The binder covered a stretch of β-strands and adjoining loops on a YaeQ family protein, a surface that mixed aromatic, polar and acidic side chains. Two binder helices lay across it.

Target sequence: MAIKATIFKAELQVSDLDRNYFASHSLTIARHPSETDERMMVRLLAFALNADEFLAFGRGISTEDEADLAVTDLTGAIDAWIDVGLPDERRIRKASGRANRVIVYTYGGRSAEMWWNANGSALGRLDNLSVYDLAPEITRTLASRADRTMTVSCTVQDGHVYLEQDGETLEIAPHRVK

Starting binder sequence: HLSIPEKKLAIYERRLSRLGNLLEAFEKQAKGMDPEEKEKLRKEVEKTGKIMKKVFIRKIEEIKQQ

Modelled complex:
Amino acid sequence: MAIKATIFKAELQVSDLDRNYFASHSLTIARHPSETDERMMVRLLAFALNADEFLAFGRGISTEDEADLAVTDLTGAIDAWIDVGLPDERRIRKASGRANRVIVYTYGGRSAEMWWNANGSALGRLDNLSVYDLAPEITRTLASRADRTMTVSCTVQDGHVYLEQDGETLEIAPHRVK
Amino acid sequence: HLSIPEKKLAIYERRLSRLGNLLEAFEKQAKGMDPEEKEKLRKEVEKTGKIMKKVFIRKIEEIKQQ
């Protein structure tokens, strides 16, 4: 039996003054039945913060062989492997060996804190890994903004993210853990 | 020595000032872009700039009223 995703559409404007990156993206985002709106919206945020011509979402269910988002060049080499949530150490080590850069966005509050306490020593040795934690209030607000058709504007300046949707602006300061 | 509110004010005033260069930064990066695509993106960047200017000005006024 095939698992059917719910399809979300997002028109995303990125104005990133830290990277000097300006682009509009028309995104199709598959949310599988096992994925929450919170996780899907964190994937959208990860897309905005790492926007690139060759950035793509994975197929919506993480496997050992597929990132949640990836920047892949035309040869198939993985420039950036991006995961959201609390991936286990084995997955991160595999990603670190396969991609030029690995980026993880954690959320969940206490669960994310416990995840770092358990894995931080081992993961701290990976020179190509960056880890950012998102506060529970931020990801709860992101989840409440999920809609089948979204128009989103993302501005980045000095490591602060301003995500505007439906006339409301959310300020996000991802906390760098690694 | 600046107090905590004075430090926050300086941060947002700097952010507002840097926002004034948004279009110039866009034009430098968009050099060589297809003219039709560039114009569409410029309009979005201008709209973003107006929104962010209001956000920063409101934040500055909130801090000054503390």

Every structure and binding outcome here was computed, and none was measured. Each trial made one or more swaps in the parent, the best binder up to that point, and was compared with it.

## Trial 1: Positions 18, 25 and 29

The swaps Arg18→Glu/Ala25→Gln/Gln29→Thr all lay in the first helix. Arg18 had touched target Gln157 and formed a salt bridge with Asp158. Ala25 had rested on target Phe22, and Gln29 on Asn20 and Phe22.

Together they were predicted to improve binding, and the variant became the parent. Glu18 hydrogen-bonded to target Gln157, despite sitting near the like-charged Asp158. Gln25 added a hydrogen bond to target Asn20, while Thr29 kept its predecessor's contacts. The new bonds may have helped, but no swap could be credited alone.

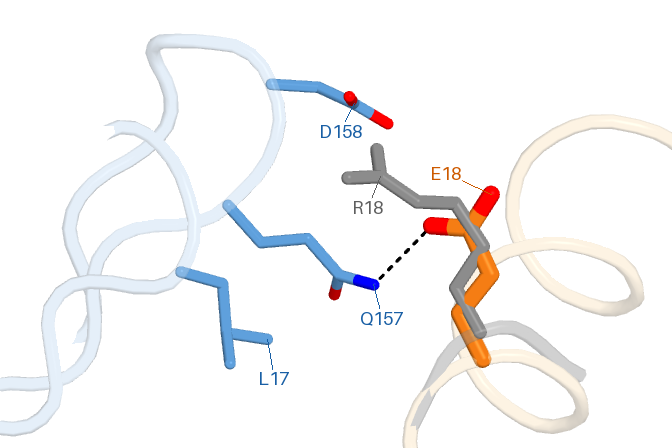
Arg18→Glu beside target Leu17, Gln157 and Asp158, with the old side chain gray, the new one orange and target residues blue. Here and below, any dashes link polar atoms that lie close in one sampled model; the text goes by what most predictions agree on, which may be fewer bonds.

## Trial 2: Positions 52 and 55

Met52→Val/Val55→Ser altered the second helix, where Met52 had packed against target Thr155 and Tyr162, and Val55 against Thr169.

This variant was expected to be a weaker binder and was dropped. Ser55 still met target Thr169, but Val52 no longer reached Thr155, and binder Thr48 lost its hydrogen bond to target Ser153. Smaller side chains probably covered the strands less well.

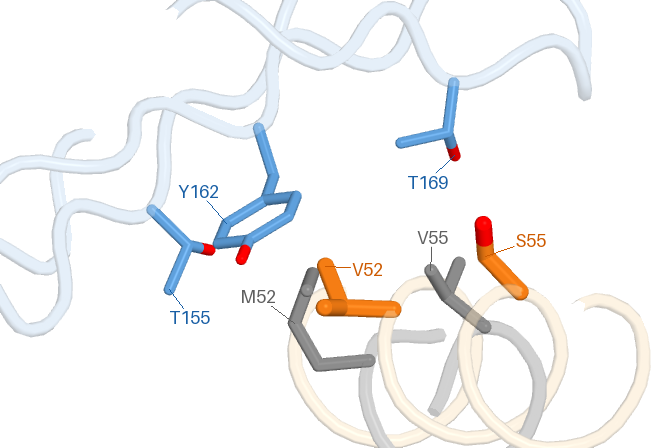
Met52→Val/Val55→Ser with target Thr155, Tyr162 and Thr169.

## Trial 3: Positions 18 and 26

Glu18→Asp/Phe26→Tyr changed a hydrogen-bond partner of target Gln157 and a ring lying against target Phe22.

Predicted binding was essentially unchanged, so the parent stayed. The shorter Asp18 lost the bond, Tyr26 kept the ring contact, and binder Gln25 gained contacts with target Leu17 and Asn20. Small gains and losses may have cancelled.

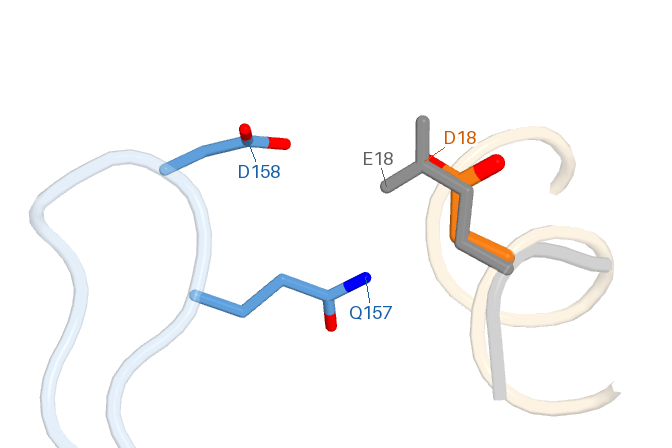
Glu18→Asp near target Gln157 and Asp158.

## Trial 4: Positions 15 and 26

Next came Arg15→Lys/Phe26→Met. Arg15 had hydrogen-bonded to target Tyr162 and, through a backbone contact, Gln157; it also leaned on His160 and formed a salt bridge with Glu171. Phe26 had touched target Phe22.

The pair was predicted to impair binding severely and was discarded. Met26 still touched target Phe22. Lys15 lay against Gln157 and paired with Asp158, but lost the other links. Lysine's single amine probably could not replace arginine's broad guanidinium group, though Met26 may have contributed.

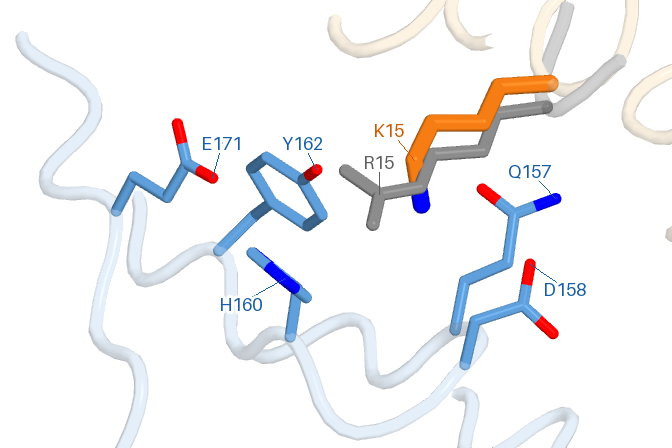
Arg15→Lys among target Gln157, Asp158, His160, Tyr162 and Glu171.

## Trial 5: Position 22

Leu22→Ile reshaped a binder side chain nestled against target Leu17 and Phe22.

The result was expected to be a stronger binder and became the parent. Ile22 touched the same residues. Elsewhere, binder Arg15 gained a hydrogen bond to target His160, while Glu18 lost its bond to Gln157. Isoleucine's branching may have fitted this hydrophobic patch better, although the contacts did not settle why.

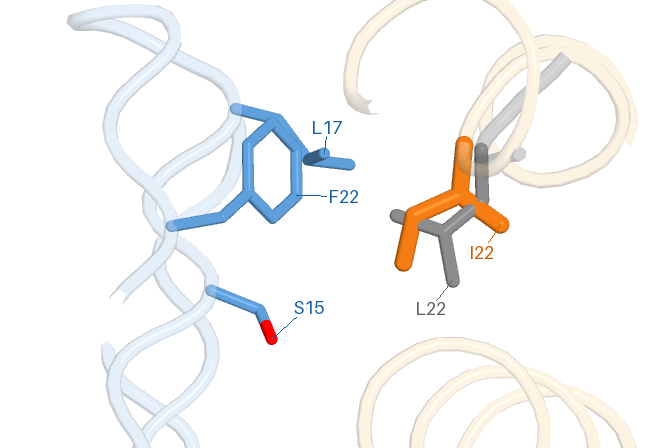
Leu22→Ile beside target Ser15, Leu17 and Phe22.

## Trial 6: Position 48

Thr48→Glu replaced a second-helix residue that had hydrogen-bonded to target Ser153 and touched Thr155.

A much weaker binder was expected, and the swap was rejected. Glu48 hydrogen-bonded to target Ser15 and Thr155 instead, and lay against Gln13 and Ser153. Those bonds perhaps failed to repay the cost of confining a longer, charged side chain among neutral residues.

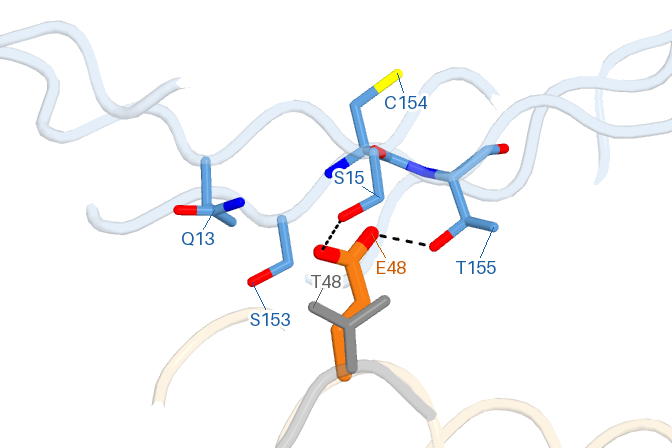
Thr48→Glu with target Gln13, Ser15, Ser153 and Thr155.

## Trial 7: Positions 15 and 26

In Arg15→Phe/Phe26→Tyr, the outgoing arginine had linked target Gln157, His160, Tyr162 and Glu171, and the outgoing phenylalanine had met target Phe22.

These swaps were predicted to impair binding greatly and were abandoned. The variant could not be placed reliably on the target. Since Tyr26 had been tolerated in trial 3, the likelier cause was Phe15, which offered neither charge nor side-chain hydrogen bonds.

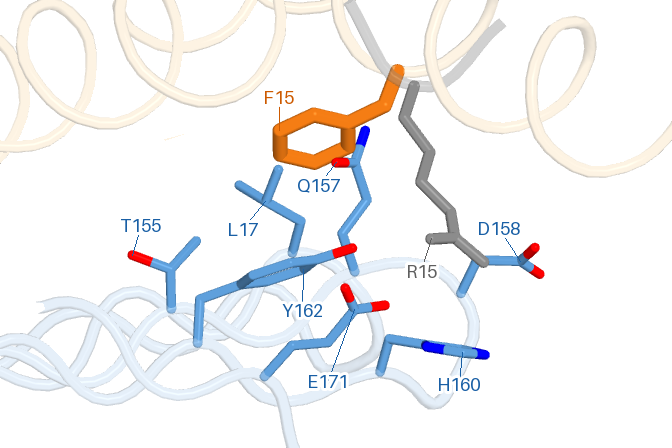
Arg15→Phe, laid onto the parent's pose, near target Gln157, His160, Tyr162 and Glu171.

## Trial 8: Positions 26, 29 and 56

Phe26→Leu/Thr29→Val/Phe56→Met spanned both helices. Phe26 had contacted target Phe22, Thr29 both Asn20 and Phe22, and Phe56 Tyr162.

The trio was expected to make a far weaker binder, leaving the parent in place. No dependable pose emerged, so the contacts offered no explanation. Removing rings that had met the target's own aromatic residues was one possible cause.

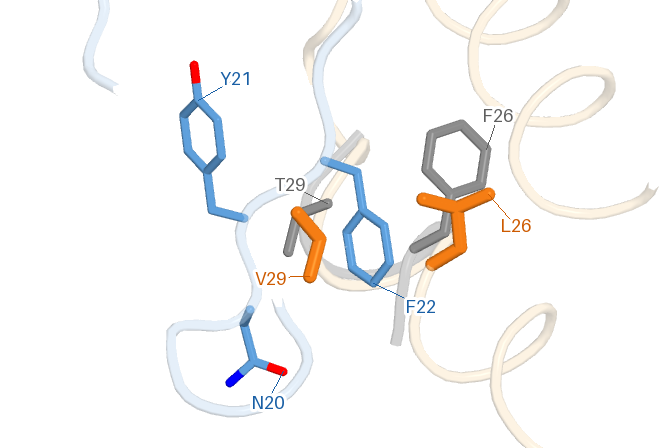
Thr29→Val/Phe26→Leu, laid onto the parent's pose, by target Asn20, Tyr21 and Phe22.

## Trial 9: Positions 22 and 52

Ile22→Leu/Met52→Ala changed the binder residues resting on target Leu17 and Phe22 and on target Thr155 and Tyr162, respectively.

The combination was predicted to impair binding sharply and was not kept. Leu22 retained its partners, but reversed the swap favored in trial 5. Ala52 no longer reached target Tyr162, and binder Thr48 again lost its bond to Ser153. Shortening Met52 probably added to the loss, echoing trial 2.

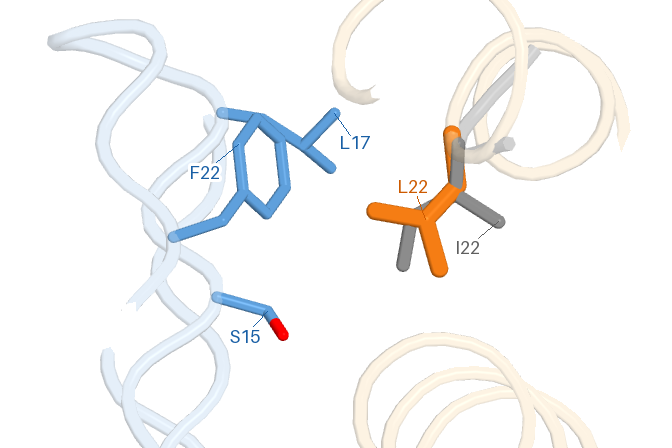
Ile22→Leu beside target Ser15, Leu17 and Phe22.

## Trial 10: Position 44

Glu44→Ile exchanged a second-helix acid lying against target Gln13 for a hydrophobic residue.

This was predicted to impair binding, and Glu44 stayed. Ile44 touched the same glutamine, so the contacts left the result unexplained. A polar side chain may simply have suited that polar neighbor better.

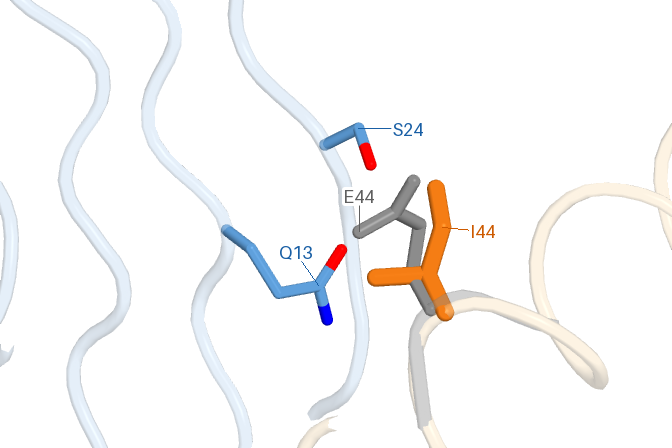
Glu44→Ile near target Gln13 and Ser24.

## Trial 11: Positions 11 and 56

Of the residues changed by Ile11→Ala/Phe56→His, Ile11 had made no lasting target contact, while Phe56 had rested on target Tyr162.

The variant was expected to be a stronger binder and took over as parent. His56 kept the ring contact and added a hydrogen bond to target Gln157. Binder Arg15 also gained a salt bridge with Asp158. A polar ring plausibly suited both neighbors, although Ala11, still without steady contact, could have helped indirectly.

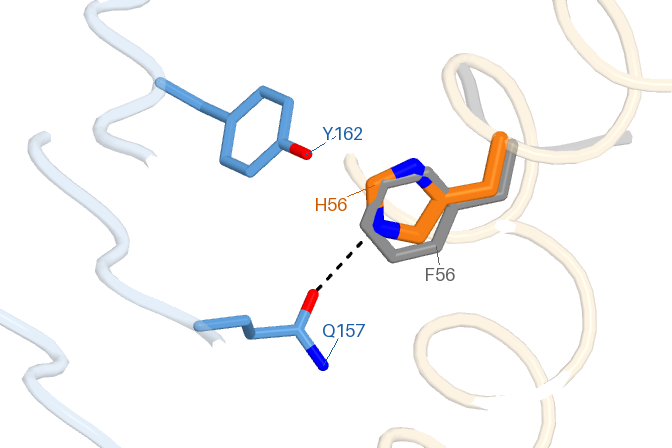
Phe56→His with target Gln157 and Tyr162.

## Trial 12: Positions 29 and 41

Thr29→Leu/Leu41→Arg involved both helices around target Phe22. Besides that ring, Thr29 had touched target Asn20, and Leu41 Ala23.

The swaps were predicted to impair binding heavily and were set aside. Leu29 kept its contacts, but Arg41 only grazed target Phe22, Ala23 and Ser24, and binder Arg15 lost its salt bridge with Glu171. Trading hydrophobic packing for a charge at position 41 was a likely contributor.

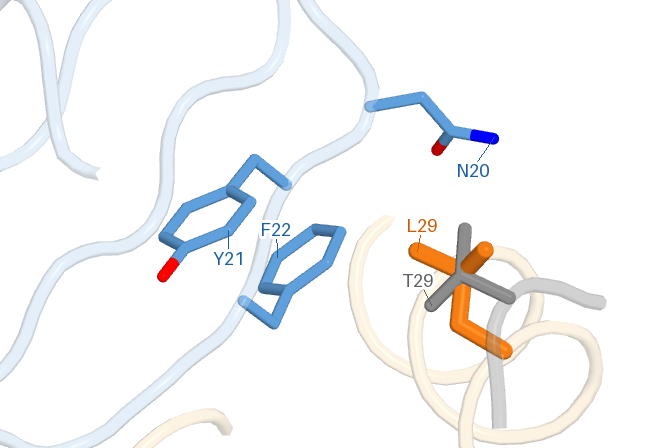
Thr29→Leu by target Asn20, Tyr21 and Phe22.

## Trial 13: Position 18

Glu18→Gln removed a negative charge near target Asp158. In this parent, Glu18 had touched target Leu17 and hydrogen-bonded to Gln157.

Predicted binding hardly moved, and Glu18 remained. Gln18 preserved both contacts, suggesting that the charge mattered little.

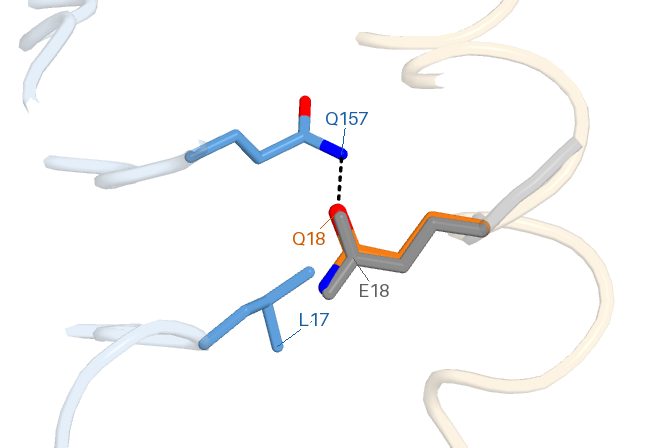
Glu18→Gln with target Leu17 and Gln157.

## Trial 14: Positions 12, 41 and 55

Before Tyr12→His/Leu41→Phe/Val55→Ile, Tyr12 had hydrogen-bonded to target Glu171, Leu41 had met Phe22 and Ala23, and Val55 had touched Thr169.

This design was expected to be a much weaker binder and went no further. His12 had no stable contact, Phe41 spread onto target Gln13 and Ser24, and Ile55 shifted to Tyr162. Binder Arg15 lost its packing on His160 and its links to Tyr162 and Glu171. That disruption probably outweighed the added contacts, including a salt bridge from binder Lys59 to Glu171.

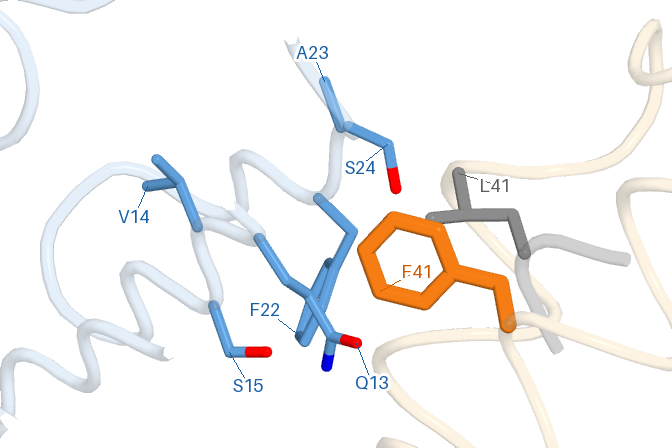
Leu41→Phe with target Gln13, Phe22, Ala23 and Ser24.

## Trial 15: Position 25

Gln25→Leu replaced a residue that had packed against target Leu17, Asn20 and Phe22, hydrogen-bonding to Asn20 and the Leu17 backbone.

The variant was expected to bind about as well as the parent, which was retained. Leu25 kept the packing without the hydrogen bonds, so filling this space seemed to matter more than polarity.

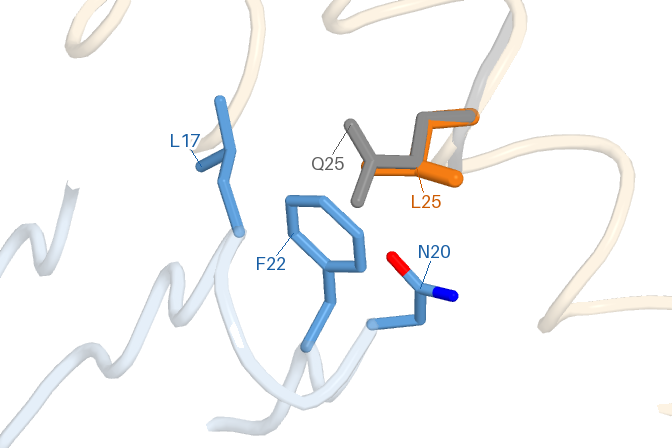
Gln25→Leu against target Leu17, Asn20 and Phe22.

## Trial 16: Positions 18 and 25

Glu18→Arg/Gln25→Ala restored the starting residues at both positions. Glu18 had contacted target Leu17 and Gln157, and Gln25 had covered Leu17, Asn20 and Phe22.

The reversal was predicted to impair binding and was not adopted. Arg18 merely brushed target Gln157, Ala25 reached only Phe22, and binder Thr29 slipped off that ring. Reduced coverage around target Leu17 and Asn20 probably contributed.

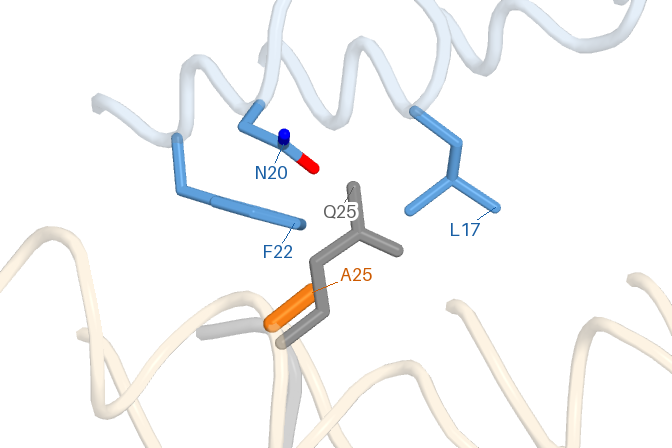
Gln25→Ala near target Leu17, Asn20 and Phe22.

## What the target wanted

The best design came from trial 11 and carried Ile11→Ala/Arg18→Glu/Leu22→Ile/Ala25→Gln/Gln29→Thr/Phe56→His. It was expected to be a far stronger binder than the starting design, with a confidently modelled interface.

Final binder sequence: HLSIPEKKLAAYERRLSELGNILEQFEKTAKGMDPEEKEKLRKEVEKTGKIMKKVHIRKIEEIKQQ

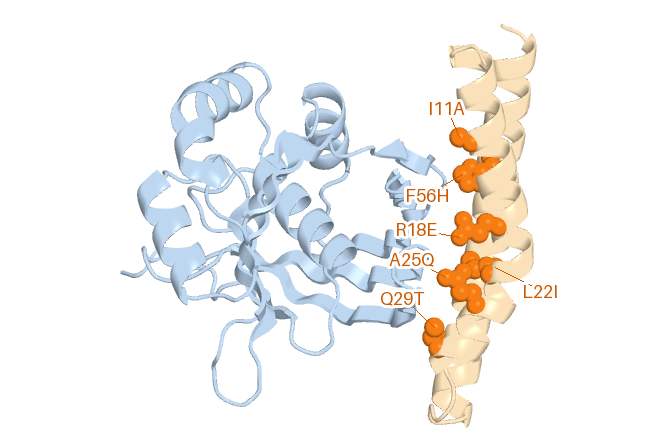
The final complex, with the target pale blue, the binder pale orange and side chains that differed from the start as orange spheres.

At one end, the predictions favored Arg15 linking target Gln157, Asp158, His160, Tyr162 and Glu171, with binder Tyr12 also bonded to Glu171 and Arg14 to Asp158. Around target Leu17 and Phe22, they favored isoleucine at binder position 22, a ring at 26, glutamine or leucine at 25, and leucine at 41. Position 18 accepted glutamate or glutamine.

Along the strands, they favored a small polar residue at binder position 48, glutamate at 44, a long methionine at 52 and a polar ring at 56, though several of these preferences rested on combined swaps. They argued against replacing Arg15, shortening Met52, putting a charge at 41 or 48, or making 44 hydrophobic.